Student: The target, a bacterial type I restriction modification DNA specificity domain-containing protein, offers a long helical surface where hydrophobic side chains alternate with charged ones. How can a 63-residue minibinder cover the first kind while accommodating the second?

Target: MGKWKKVRIGEFLTERQGRYKPDDNAIVTYKRLDKIDFSGTIHISEKPSKTDMIIVQPGDLVISGTNVAKGAIAVYQGVEPVTATIHYSSYIFDDSVVDLEYFKYFVKSPAFIETLKKQAKGGIKTEIKSKVFLPLEISLPDLPTQKQIVKRISVNLKRVNELAKEIETQKGYAKQLRRNILQDAIEGKLTAD

Starting binder: MSEEEKIKIRVEELFEELKELKKEIKEIYDLLVEAGHYELGHKIYDEQMKKVDKMEEELKKIL

The predicted pose of the binder on its target:
């Protein structure tokens, strides 16, 4: 049991406040977060807002209140602020408690979905807003362990990518070798040796 | 050393490096299980092992 600690989500996430009319000068130049798809990819458009909006800042964790259980949760990593409808909520992340990269892995896992199913008041069929989201408890190792896990995964992924490139290089060498053999056969060089 | 022999030697080295990657992926899995994240551990293990297995298959086809 005691190999990890339970942490309330509200200990490291704070809901970004502010509600803006669609023509508000504070937001008129921002692009719009159109949706977070079920793979957790954020889609941005220049579509105008027709309803009240929130602002999503770079680095915020954003959830779709209606679709978070289906995977509509992501960290916004763009350079400029964007808007979203009030069906989304956006959260400032305190990385002194939870490592951001570790949490990104966690929210994309079945463990997060099970947390929603077990603890969300009203279940996963209702809209999940900050009142339901922030009290949720998750199990995390301590911060140094989180950072160790993220570091090892990152180094491993880099090494996987490096080896994939080297394999492509060797495929290229093998292809060139076959071409050289064919050219030598056409020119008679192989029979001379 | 012929060009074919150079490629064969590098391919053999790459197989060994893929073996070390599989070991590291297992160690990451073990670390996540120790931290109580069984389902996250399984997800990461399956995703990364699938990629390394595909790389191993591509490597077998070179020579």
């Amino acid at each position: 049991m005691g190999k990890w600690k339970k942490v309330r989500i509200g200990e490291f996430l704070t809901e970004r406040q502010g509600r803006y009319k669609p023509d508000d000068n504070a937001i008129v130049t921002y692009k719009r977060l159109d949706k977070i798809d079920f793979s957790g990819t954020i889609h941005i458009s220049e579509k105008p807002s027709k309803t009240d909006m929130i602002i999503v800042q770079p680095g915020d964790l954003v959830i779709s209140g209606t679709n978070v259980a289906k995977g509509a949760i992501a960290v916004y990593q763009g350079v400029e602020p964007v808007t979203a409808t009030i069906h989304y909520s956006s959260y400032i992340f305190d990385d002194s408690v939870v490592d951001l990269e570790y949490f990104k892995y966690f929210v994309k896992s079945p463990a997060f979905i099970e947390t929603l199913k077990k603890q969300a008041k009203g279940g996963i069929k209702t809209e999940i807003k900050s009142k339901v989201f922030l009290p949720l408890e998750i199990s995390l190792p301590d911060l140094p362990t989180q950072k160790q896990i993220v570091k090892r995964i990152s180094v491993n992924l880099k090494r996987v990518n490096e080896l994939a490139k080297e394999i492509e290089t060797q495929k290229g060498y093998a292809k060139q070798l076959r071409r050289n053999i064919l050219q030598d056969a056409i020119e008679g060089k192989l029979t001379a040796d | 050393m012929s060009e074919e022999e150079k490629i064969k030697i590098r391919v053999e080295e790459l197989f060994e490096e893929l073996k070390e990657l599989k070991k590291e992926i297992k160690e990451i899995y073990d670390l996540l299980v120790e931290a109580g994240h069984y389902e996250l551990g399984h997800k990461i293990y399956d995703e990364q092992m699938k990629k390394v297995d595909k790389m191993e298959e591509e490597l077998k086809k070179i020579l």

Tutor: It lays two helices along that surface, combining nonpolar packing with salt bridges. All structures and outcomes here are computed predictions, with no measurements behind them. Residues numbered above 100 are the target's; the others are the binder's unless I say otherwise.

Student: The starting design is the current lead. Is L14A+E58F expected to bind worse?

Tutor: Yes, it is predicted to bind worse. Leu14 rests against Glu166 and Ile167, whereas alanine only grazes Leu163. Phe58 gives up glutamate's salt bridge to Lys171 and hardly reaches Ile167. Either loss could be responsible.

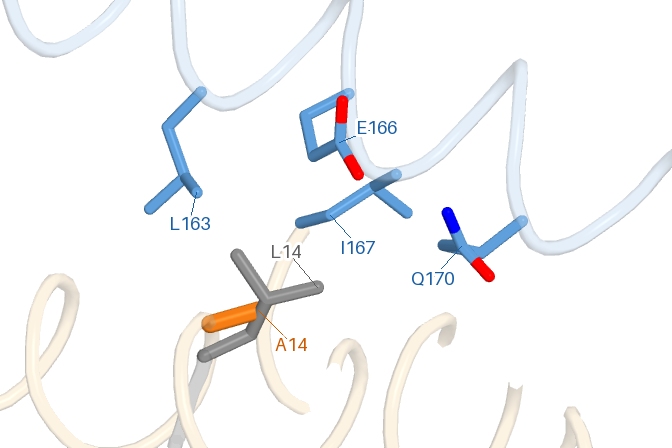
L14A beside target Leu163, Glu166, Ile167 and Gln170, with the old side chain gray, the new orange and target residues blue. Only one of the repeated predictions is pictured each time, with dashes for its possible hydrogen bonds; the text follows the consensus of the predictions, so the two can differ.

Student: Would E4S+E39L be expected to raise or lower binding?

Tutor: Neither, most likely. Ser4 largely loses contact with Leu177, while Leu39 keeps Pro110 and adds Ala111. The effects may cancel, or both may be small.

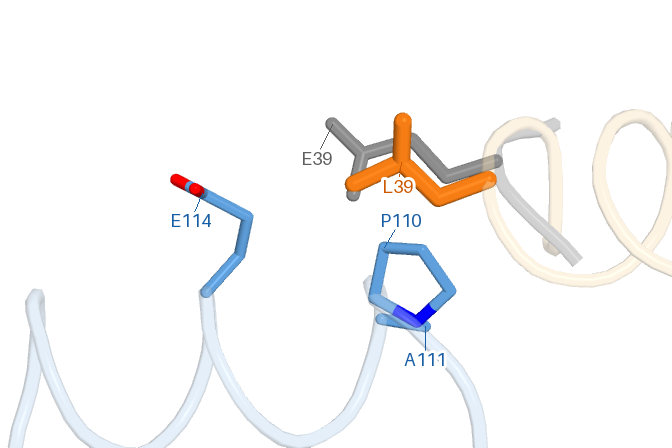
E39L near target Pro110, Ala111 and Glu114.

Student: Describe how L32V+I62L compares with the current lead.

Tutor: It is modelled to bind about as well. Val32 still meets Ile149, and Leu62 still lies against Gln170 and Lys171, so these aliphatic substitutes apparently do the same jobs.

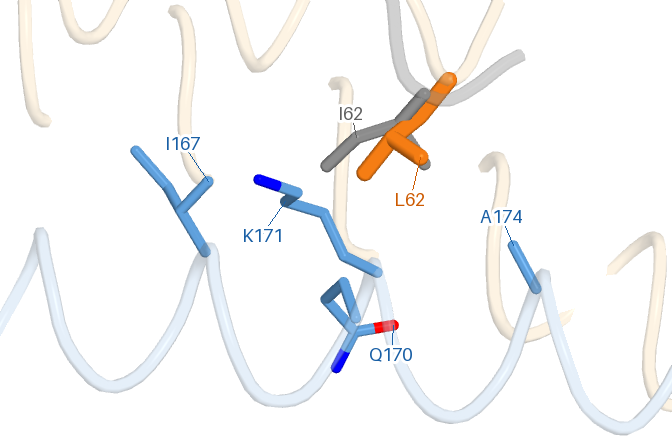
I62L among target Ile167, Gln170, Lys171 and Ala174.

Student: Would E3L make predicted binding weaker or stronger?

Tutor: Probably neither; the prediction is roughly equal. Leu3 settles against Leu177, which glutamate only brushes, but extra packing at this helix tip seems to count for little.

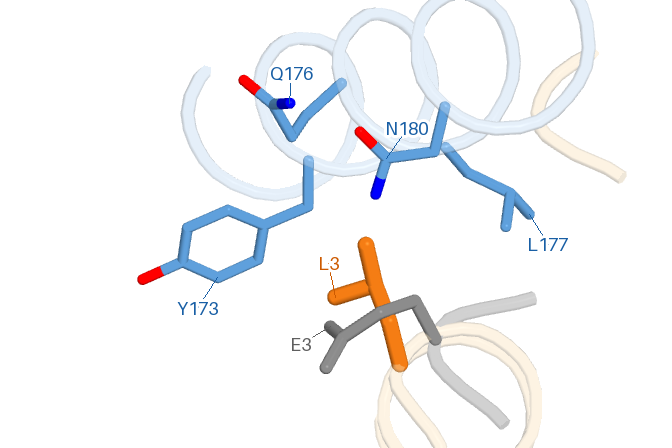
E3L near target Tyr173, Gln176, Leu177 and Asn180.

Student: Does L14W+I44S leave computed binding unchanged?

Tutor: No, predicted binding falls sharply, and no reliable bound arrangement emerges. Tryptophan may be too bulky for Leu14's place against Glu166 and Ile167, while serine removes a nonpolar side chain near Tyr105 and Ile153. Without a trustworthy structure, both explanations are tentative.

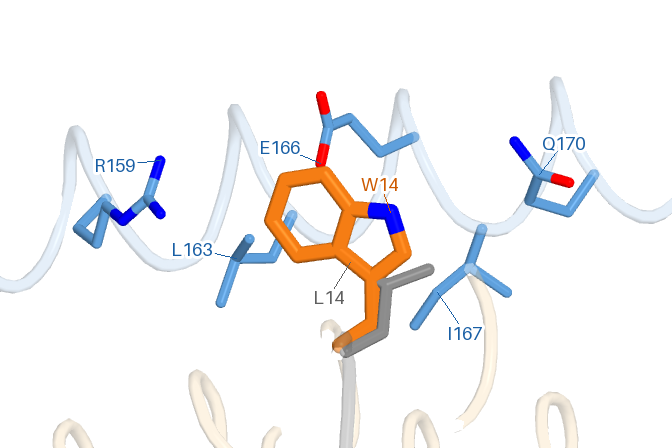
L14W laid onto the earlier design's pose, near target Leu163, Glu166 and Ile167.

Student: Is E4T+L21A predicted to bind worse than the current lead?

Tutor: No, about the same is expected, but the binder sits differently. Packing on Leu177 from position 4, and on Arg159 and Val160 from position 21, gives way to glancing contacts with Ile153 and Lys171, respectively. This trial therefore cannot show that Leu21 is dispensable in the original arrangement.

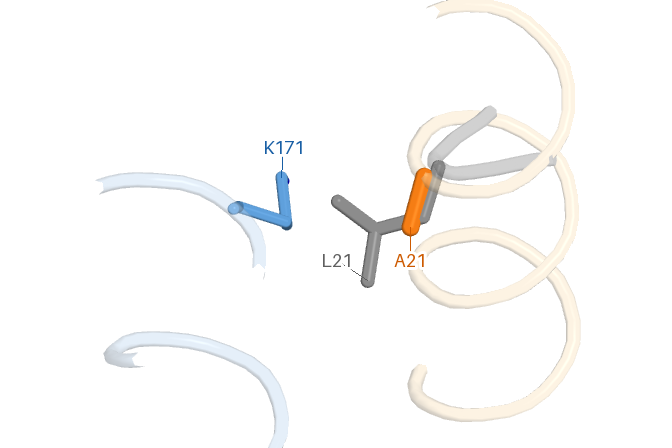
L21A near target Lys171, with the old binder laid onto the new pose.

Student: Would I44A+M55D be expected to raise or lower binding?

Tutor: Lower it, most likely. Met55 covers Val160, Leu163, Ala164 and Ile167; aspartate reaches only the latter two and brings a charge onto a nonpolar patch, which is probably costly. Ala44 may contribute too, and the Glu17 salt bridge to Arg159 disappears.

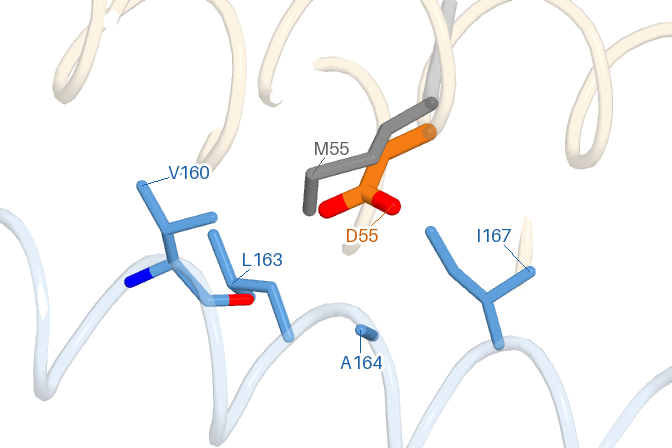
M55D against target Val160, Leu163, Ala164 and Ile167.

Student: How does A35G compare with the current lead?

Tutor: It is predicted to bind more tightly, and becomes the current lead. Ala35, at the end of the first helix, touches Pro141; glycine instead makes a backbone hydrogen bond to Ser139. Losing the methyl group may let the backbone approach the target more closely.

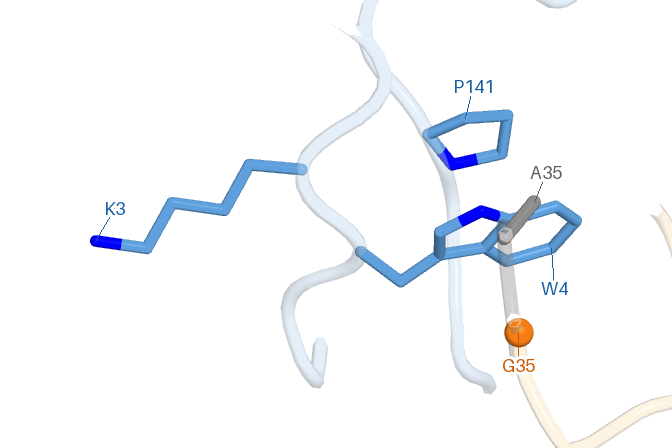
A35G near target Lys3, Trp4 and Pro141.

Student: Would E17L+G35I be expected to bind more weakly or more strongly?

Tutor: Roughly equally, by the prediction, though in another orientation. Position 17 leaves Leu163 to skim Ile167 and Lys171, while Ile35 loses the Ser139 hydrogen bond and lies loosely near Ile181, Ala185 and Leu190. These sparse contacts do not explain the tie. Gly35 stays.

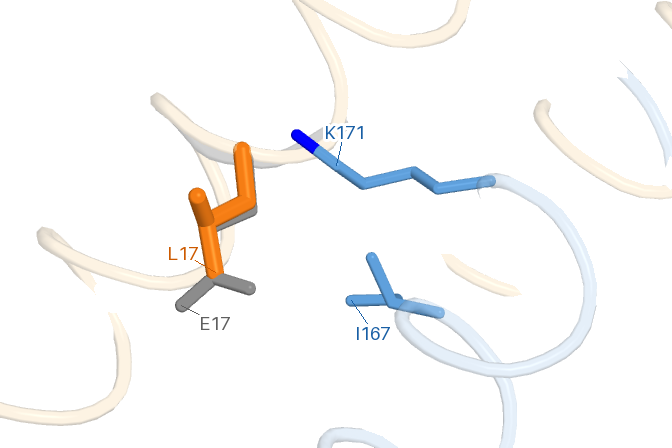
E17L near target Ile167 and Lys171, with the old binder laid onto the new pose.

Student: Does E24R+L32F leave predicted binding unchanged?

Tutor: No, computed binding goes up, and both changes join the current lead. Phe32 keeps leucine's contact with Ile149 and also reaches the target's Trp4 and Tyr102, an aromatic corner that plausibly suits a ring. Arg24 trades a salt bridge with Arg152 for a hydrogen bond to Asn156, which Gln48 also engages. Neither change can take sole credit.

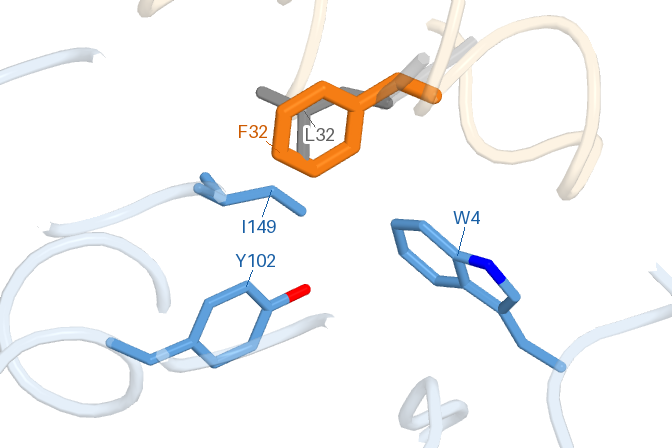
L32F beside target Trp4, Tyr102 and Ile149.

Student: Is Q48L+I62W expected to bind worse than that design?

Tutor: Yes, the prediction is worse. Leu48 touches Leu157 but cannot replace glutamine's hydrogen bond to Asn156. Trp62 keeps Lys171 and exchanges Gln170 for Ala174. Arg24 also ends up near Arg159, so charge repulsion may add to the cost.

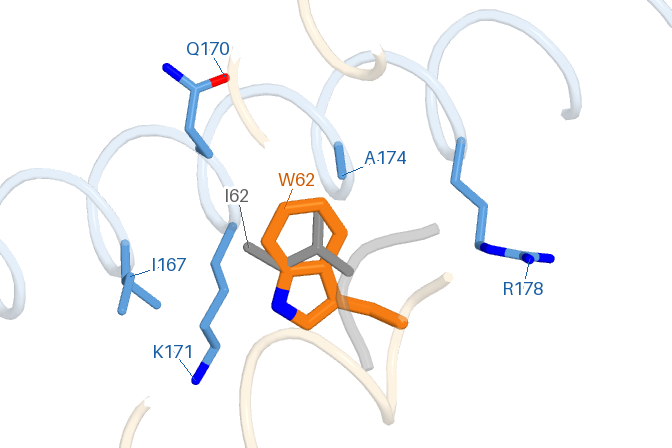
I62W near target Gln170, Lys171, Ala174 and Arg178.

Student: Would F32S+E58A be predicted to raise or lower binding?

Tutor: It is expected to lower it. Ser32 loses Tyr102 and Ile149 and scarcely reaches the target's Trp4, while Ala58 forfeits the Lys171 salt bridge. That fits a useful ring at position 32, although the lost charge could matter too.

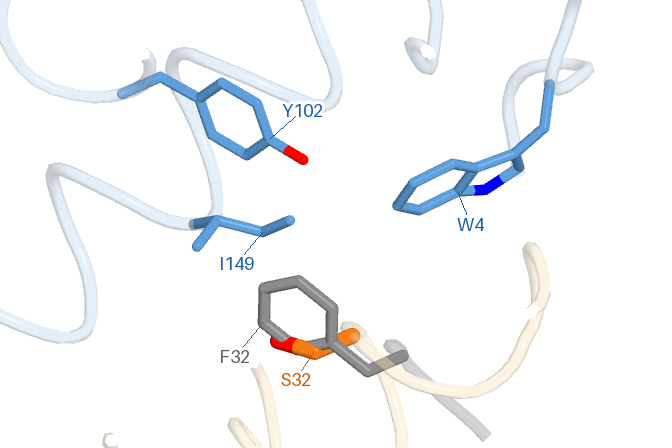
F32S beside target Trp4, Tyr102 and Ile149.

Student: Describe how I25L+K61R is predicted to bind relative to the current lead.

Tutor: More weakly, as modelled. Leu25 presses on Asn156, which isoleucine only grazes, and Gln48 loses its hydrogen bond there. Position 61 has no lasting target contact with either side chain. Disturbance around Asn156 is a plausible cause, but this trial does not isolate it.

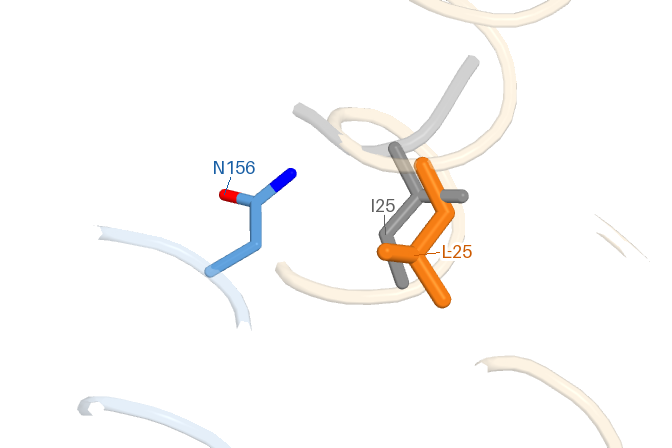
I25L beside target Asn156.

Student: Would M55L be expected to bind more weakly or more strongly?

Tutor: Probably neither; computed binding is roughly equal. Leucine covers the same Val160, Leu163, Ala164 and Ile167 patch, suggesting that nonpolar coverage matters more than methionine itself. The current lead keeps Met55.

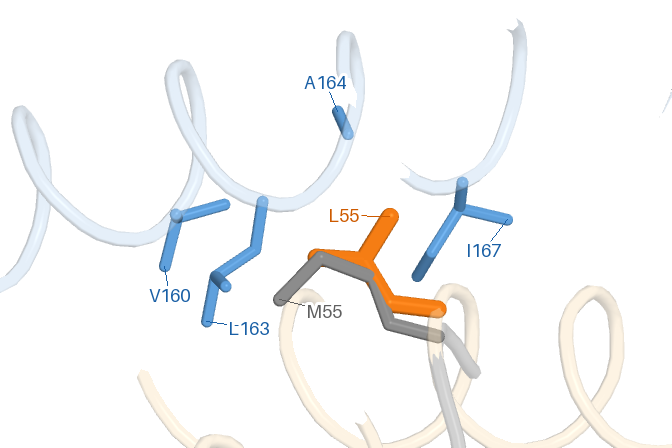
M55L against target Val160, Leu163, Ala164 and Ile167.

Student: Does H37Q+L59A leave modelled binding unchanged?

Tutor: No, predicted binding rises, and both changes are carried forward. In the loop, Gln37 keeps histidine's contact with the target's Trp4 but leaves Ser139. Ala59 nestles against Ile167, which Leu59 only brushes in the preceding lead, and Glu39 gains contact with Pro110. A smaller side chain may let the second helix settle, but the contacts do not clearly explain the gain.

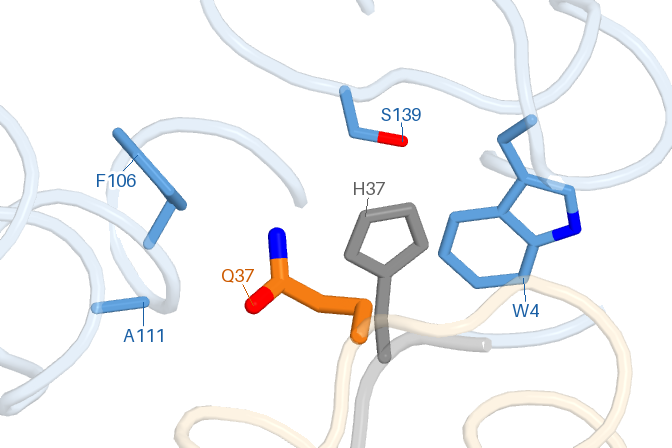
H37Q near target Trp4, Phe106, Ala111 and Ser139.

Student: Is R10H+K43W predicted to bind worse than the current lead?

Tutor: No, it is expected to bind about the same, so the current lead stands. His10 keeps Gln170 but loses the Glu166 salt bridge. Trp43 adds Tyr105 to lysine's contacts with Lys108, Ser109 and Pro110, while Leu40 loses Tyr102 and Tyr105. Gains and losses may balance.

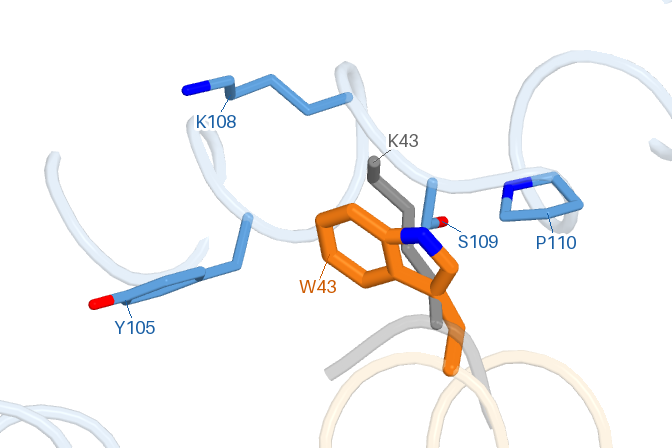
K43W beside target Tyr105, Lys108, Ser109 and Pro110.

Student: Would I7M+G35Y be expected to raise or lower binding?

Tutor: Lower it, according to the prediction. Met7 retains isoleucine's contacts with Tyr173 and Ala174. In the current lead, Gly35 makes a backbone-to-backbone hydrogen bond with the target's Trp4; tyrosine replaces it with packing on the target's Gly2 and Trp4. Bulk may block close approach in this orientation, though Met7 could also contribute.

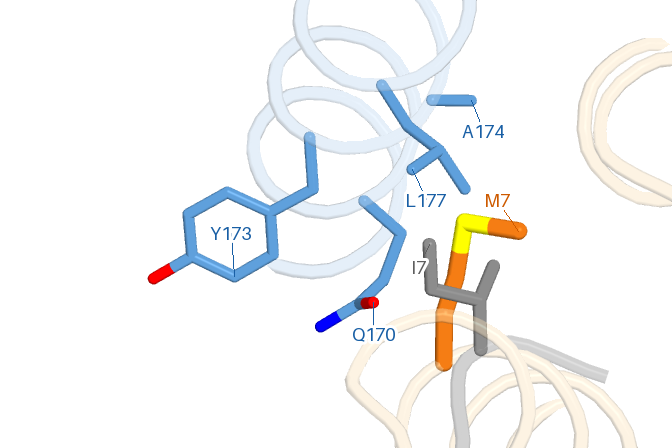
I7M near target Gln170, Tyr173, Ala174 and Leu177.

Student: Which design is best overall?

Tutor: The one carrying E24R+L32F+A35G+H37Q+L59A. It is predicted to bind far better than the start, with a confidently modelled interface.

Final binder: MSEEEKIKIRVEELFEELKELKKRIKEIYDLFVEGGQYELGHKIYDEQMKKVDKMEEEAKKIL

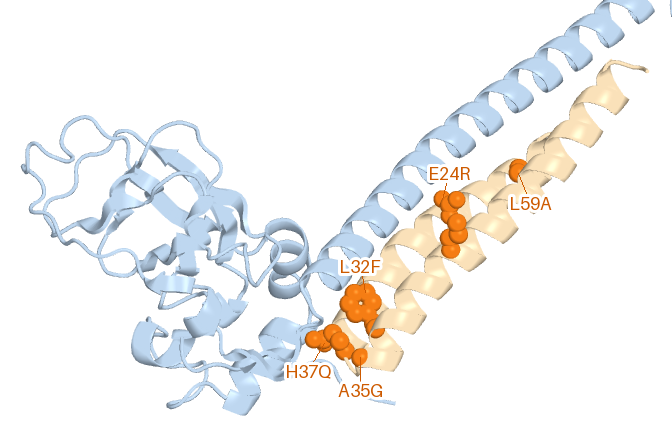
The final complex, with the target pale blue, the binder pale orange and side chains that differ from the start as orange spheres.

Student: What does this target want from a binder?

Tutor: The predictions favor medium-sized nonpolar side chains at 14, 21 and 55 along the target helix from Val160 to Ile167, with leucine serving as well as methionine at 55. Near the target's Trp4, they favor an aromatic ring at 32 and glycine at 35, the only gain traced to a single change. Around Asn156, they favor hydrogen bonding from Arg24 and Gln48. Gln37 and a small Ala59 are supported as a pair, and salt bridges from Arg10, Glu17 and Glu27 line the interface.

The warnings come from paired changes, so they are less certain: avoid a tiny or very bulky residue at 14, a negative charge at 55, serine at 32, tyrosine at 35, and changes that disrupt the Gln48 hydrogen bond. Simply adding hydrophobic contact at the edges brings no predicted gain.